Biochemist: The target is a bacterial MIP18 family-like domain-containing protein: MTTEKQGAGSNPRVLDALRQVVDPELGINIVDLGLVYDSDVRDGLVHVRMTMTTPACPMEELLMEMVHSAILRELPEARSVDVDLVWDPAWNPEMMSPAAKAQLGRT

The starting binder is an antibody Fv: VH: QVQLVQSGAEVKKPGASVKVSCKASGYTFTPDYMHWVRQAPGQGLEWMGRIDLKYGTTKYAPRLQDRVTMTRDTSTSTVYMELSSLRSEDTAVYYCARKPFTPGPPDYHALYWGQGTTVTVSS VL: DVVMTQSPLSLPVTLGQPASISCKSSQSWMSEYSGLGFNWFQQRPGQSPRRLIYKISIRASGVPDRFSGSGSGTDFTLKISRVEAEDVGVYYCMQSVQSPYTFGQGTRLEIK

Where do they meet?

Structural biologist: Structures and outcomes here come from computed predictions, not binding measurements. Binder residues carry HC or LC for heavy or light chain, numbered sequentially; unprefixed residues are the target's.

The site centres on a helix bearing E60, E61 and E65, whose acidic groups meet HC Y33, HC H35, HC R50, HC K59 and HC K99. The light chain covers hydrophobic L62 and M66 and the loop at P58, while CDR-H2 reaches the strand at D84.

Biochemist: What does the first trial, HC P31D/HC H109S/LC Y101F, do?

Structural biologist: It ranks higher and becomes the running best. In CDR-H1, HC P31 only grazes D82, whereas aspartate hydrogen-bonds to H68 and the V83 backbone, despite D82's like charge nearby. In CDR-L3, LC F101 gives up tyrosine's hydrogen bond to E61 but still rests against it. HC position 109 has no stable contact either way. The new bonds may outweigh the lost one, though no change is tested alone.

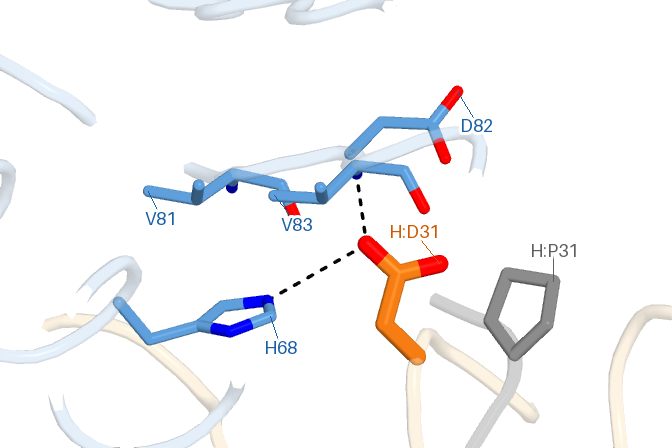
HC P31D beside H68, D82 and V83, with the old side chain gray, the new one orange and target residues blue. Dashes in these pictures mark polar contacts in a single prediction; the description keeps to bonds found in a majority of the models.

Biochemist: And HC Y33R/HC R50E/LC F101H?

Structural biologist: That is a far poorer predicted binder, with no reliable placement on the target. In the running best, HC Y33 hydrogen-bonds to E60, HC R50 forms a salt bridge with it, and LC F101 lies against E61. Putting glutamate beside E60 plausibly turns attraction into repulsion.

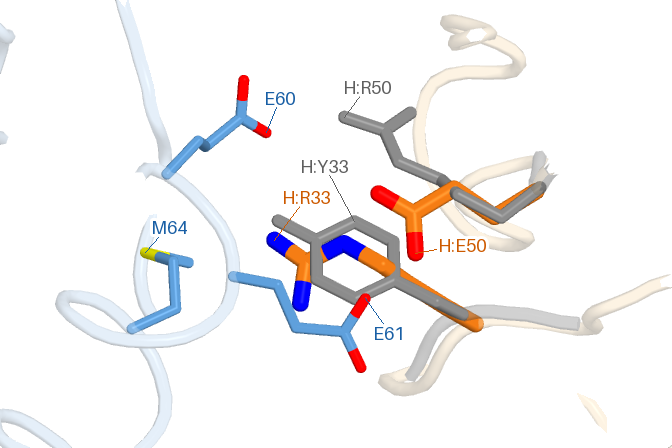
HC Y33R/HC R50E laid onto the earlier pose, near E60, E61 and M64.

Biochemist: How about HC P103T/LC M30L/LC S99T?

Structural biologist: It ranks higher, and all three changes carry forward. LC T99 in CDR-L3 keeps serine's backbone hydrogen bond with P58 and adds another to that backbone, which may secure the loop. HC T103 in CDR-H3 only brushes L72 and R79, where proline leans on L72. LC L30 drops methionine's faint contact with P24 and G27, and LC V97 loosens from L62.

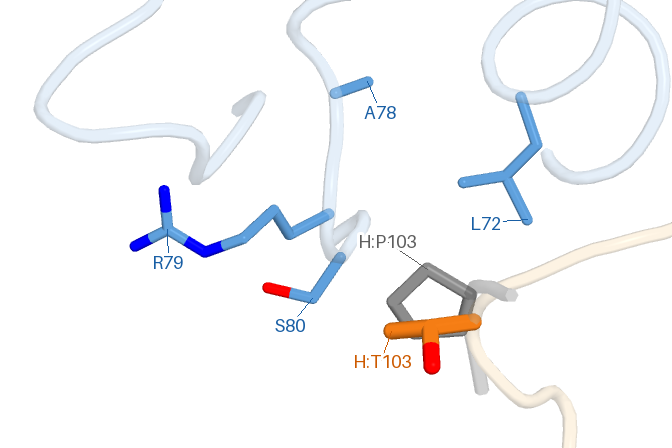
HC P103T near L72 and R79.

Biochemist: What happens with HC K59T/HC T103I/LC Y33F?

Structural biologist: It ranks far lower, and its pose is too uncertain to read. HC K59 in CDR-H2 normally pairs with E60 and hydrogen-bonds to the C57 backbone; threonine lacks its reach and charge. In CDR-L1, phenylalanine lacks the hydroxyl that lets LC Y33 bond to the V22 backbone. Either loss could matter, while HC T103 has little contact to lose.

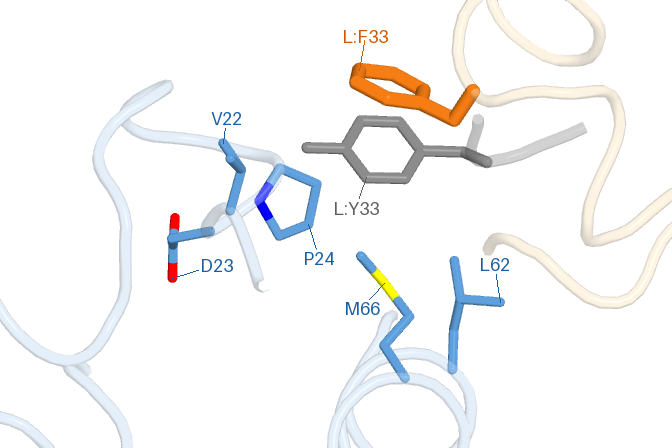
LC Y33F laid onto the earlier pose, among V22, P24, L62 and M66.

Biochemist: And HC T102P/HC Y108G, both in CDR-H3?

Structural biologist: This is a better predicted binder and the new running best. Proline settles against E65, where threonine has no lasting contact, and neighbouring HC F101 gains contact with E61. HC position 108 makes no stable contact before or after. Proline restricts the backbone, so it may hold the loop in a useful shape, although the glycine could contribute too.

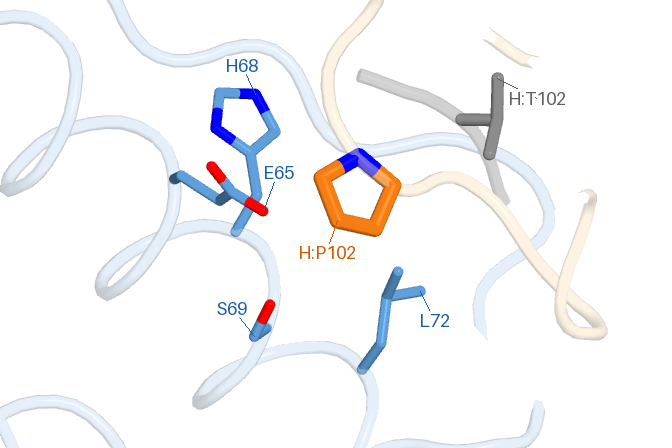
HC T102P beside E65 and H68.

Biochemist: What about HC Y33A/HC K54P?

Structural biologist: The pair ranks far lower, without a dependable pose. Alanine removes the HC Y33 ring from E61 and its hydrogen bond from E60. Proline removes the HC K54 charge that pairs with D82 and D84, and might distort CDR-H2. Both take partners away from an acidic surface.

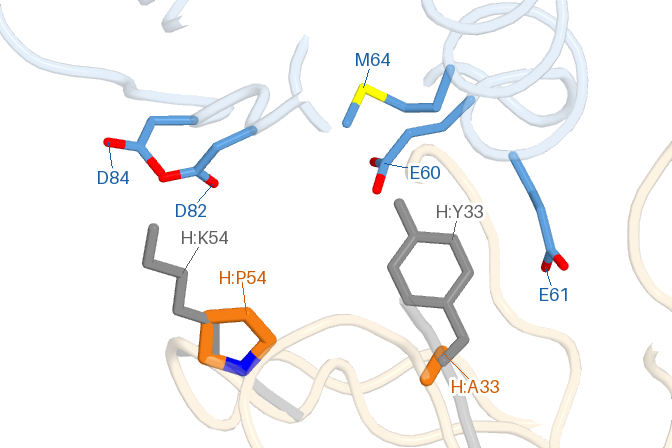
HC Y33A/HC K54P laid onto the earlier pose, near E60, E61, D82 and D84.

Biochemist: How does HC D31N/HC T103F fare?

Structural biologist: It ranks lower. Asparagine rests on L85 but lacks aspartate's hydrogen bonds to H68 and the V83 backbone. HC F103 reaches E65, as does LC L36, yet HC F101 loses E61 and M64, and HC K54 loses its bridge to D82. The new packing seems not to repay those losses.

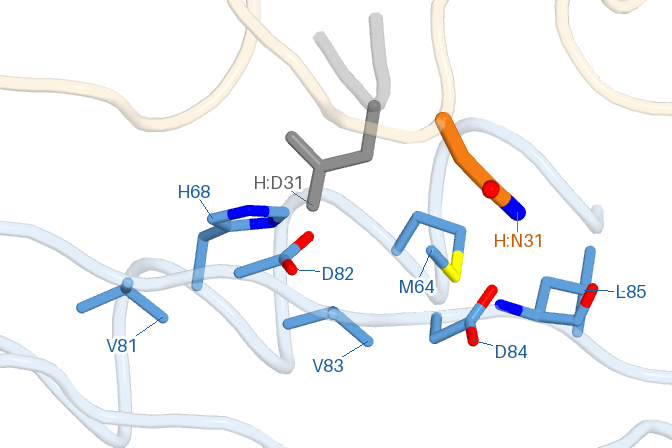
HC D31N near H68, V83 and L85.

Biochemist: And HC P102Q/LC K55R?

Structural biologist: A poorer predicted binder results. In CDR-L2, arginine turns lysine's glancing contact with E65 into a salt bridge. However, glutamine loses proline's contact with E65, and HC D31 lets go of H68 and V83. An added charge pair need not improve the whole interface.

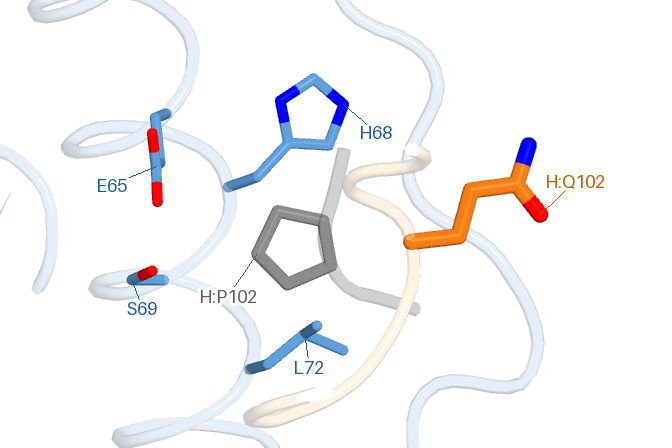
HC P102Q beside E65 and H68.

Biochemist: What comes of HC K59Y/LC V97M?

Structural biologist: It ranks far lower, and no trustworthy pose emerges. Tyrosine cannot reproduce the salt bridge from HC K59 to E60, and its ring may fit badly by the C57 backbone. LC V97 only skims P58, M59 and L62, but a longer methionine might crowd them.

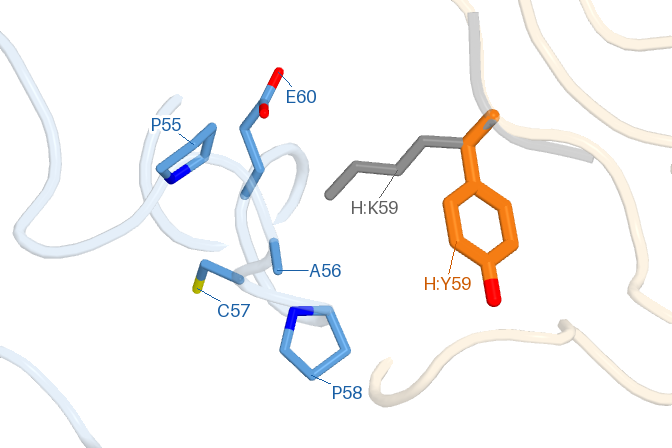
HC K59Y laid onto the earlier pose, by C57, P58 and E60.

Biochemist: And HC D31I/LC V97L/LC F101W?

Structural biologist: That makes a much poorer predicted binder. Isoleucine's side chain cannot hydrogen-bond, and HC position 31 loses its hold on H68 and V83. Tryptophan hardly reaches E61, against which LC F101 sits, and LC Y33 loses its bond to V22. Packing grows elsewhere, including LC L97 on L62 and LC W29 on M59, but apparently cannot compensate.

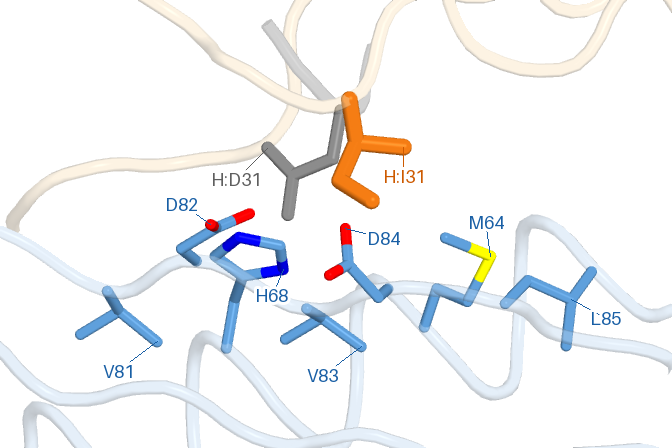
HC D31I near H68, D82 and V83.

Biochemist: What about HC D31I/HC P102G/LC F101Y?

Structural biologist: It ranks far lower. The binder shifts, bringing HC I31 against a different patch at D38, S39 and H47. HC G102 and LC Y101 lack their predecessors' contacts with E65 and E61, and HC K59 loses its bridge to E60. Removing a polar anchor while loosening CDR-H3 may let the binder slip.

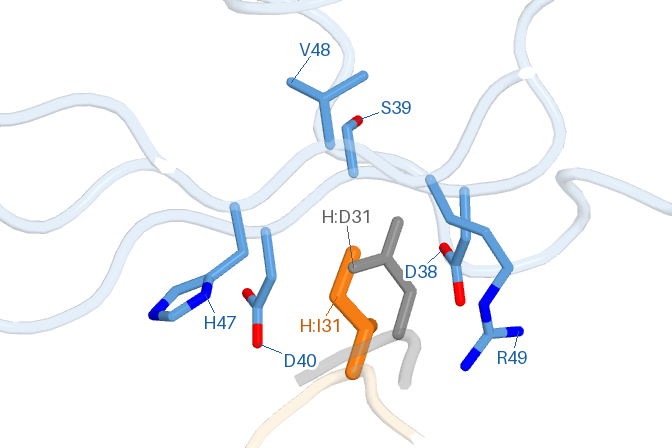
HC D31I near D38, S39 and H47, with the old binder laid onto the new pose.

Biochemist: How does HC K59R/HC F101S/LC G37V compare?

Structural biologist: It ranks far below the running best. HC F101 spans E61, M64, E65 and H68, and serine keeps none of that. In a shifted pose, arginine bonds to the backbone from P55 to C57 but lacks lysine's bridge to E60. LC V37 presses on E61, L62 and E65, where glycine just grazes L62, and HC D31 loses its hydrogen bonds. Bulk removed on one side of the helix and added on the other may explain the shift.

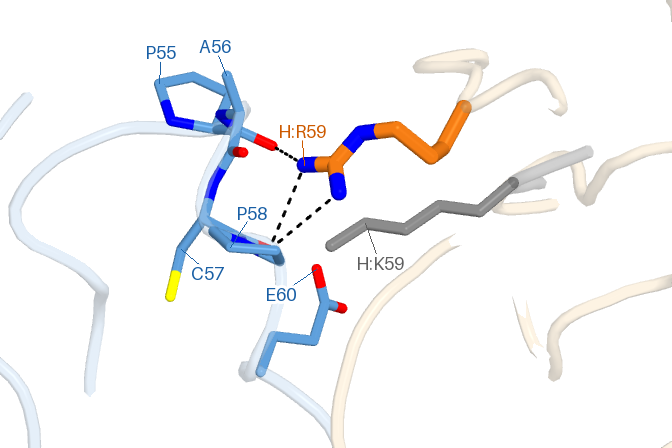
HC K59R beside P55, A56, C57 and E60.

Biochemist: And HC Y33F/HC F101Y/LC G37E?

Structural biologist: This is a far poorer predicted binder, with no credible pose to show why. HC F33 lacks the hydroxyl that bonds to E60, HC Y101 adds one to a ring already lying against the helix, and LC E37 brings bulk and negative charge near L62 and its acidic neighbours. Any of these could be responsible.

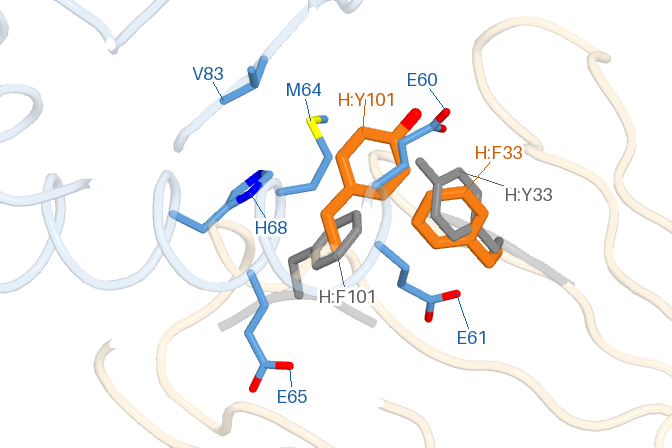
HC Y33F/HC F101Y laid onto the earlier pose, near E60, E61, M64 and H68.

Biochemist: What does HC D31T/HC G104S do?

Structural biologist: It ranks higher and takes over as the running best. Threonine trades aspartate's bonds to H68 and V83 for bonds to D84 and the L85 backbone, and nestles against M64 and L85. Being neutral, it may suit this acidic strand better. HC S104, like glycine, makes only light contact, but adjacent HC T103 gains a backbone hydrogen bond with V81. HC Y33 adds packing against E60 and HC Y55 against V86, while HC K54 loses its bridge to D82. The two changes cannot be credited separately.

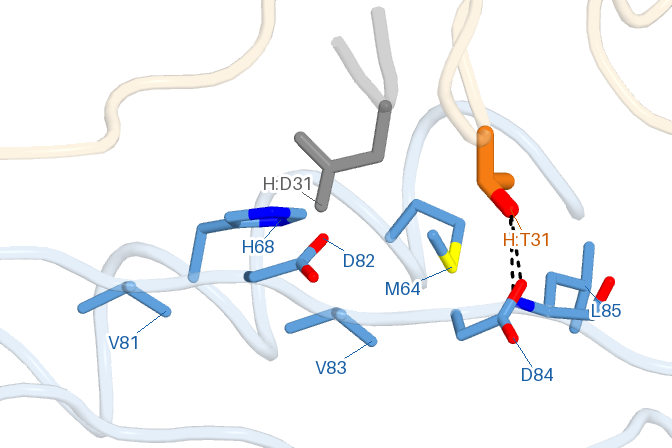
HC D31T among M64, D84 and L85.

Biochemist: Which design is best overall?

Structural biologist: That one, which ranks far higher than the start and has a confidently predicted interface. It carries HC P31T/HC T102P/HC P103T/HC G104S/HC Y108G/HC H109S and LC M30L/LC S99T/LC Y101F.

Its sequence is: VH: QVQLVQSGAEVKKPGASVKVSCKASGYTFTTDYMHWVRQAPGQGLEWMGRIDLKYGTTKYAPRLQDRVTMTRDTSTSTVYMELSSLRSEDTAVYYCARKPFPTSPPDGSALYWGQGTTVTVSS VL: DVVMTQSPLSLPVTLGQPASISCKSSQSWLSEYSGLGFNWFQQRPGQSPRRLIYKISIRASGVPDRFSGSGSGTDFTLKISRVEAEDVGVYYCMQSVQTPFTFGQGTRLEIK

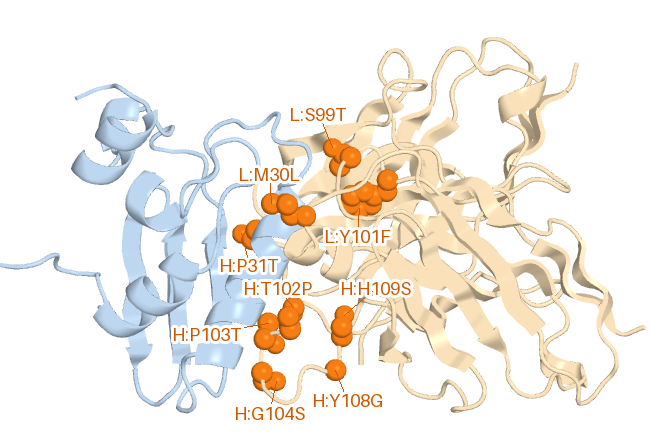
The whole final complex, with the target pale blue, the binder pale orange and side chains that differ from the start as orange spheres.

Biochemist: So what does this target want from a binder?

Structural biologist: The predictions favor hydrogen-bond donors and positive charges facing its acids: HC Y33 and HC R50 at E60, HC H35 at E61, HC K99 at E65, and HC K54 and HC Y55 at D84. They favor phenylalanine at position 101 of both chains against the helix, proline at HC 102, and LC Y33 and LC L36 over L62 and M66. Exposed target backbone takes hydrogen bonds from HC T31, HC K59, HC T103, LC Y33 and LC T99.

Because changes come in groups, what to avoid is an inference. The predictions disfavor designs that replace HC Y33, HC K59 or HC F101, even conservatively, put isoleucine at HC 31, or add negative charge beside the acidic helix.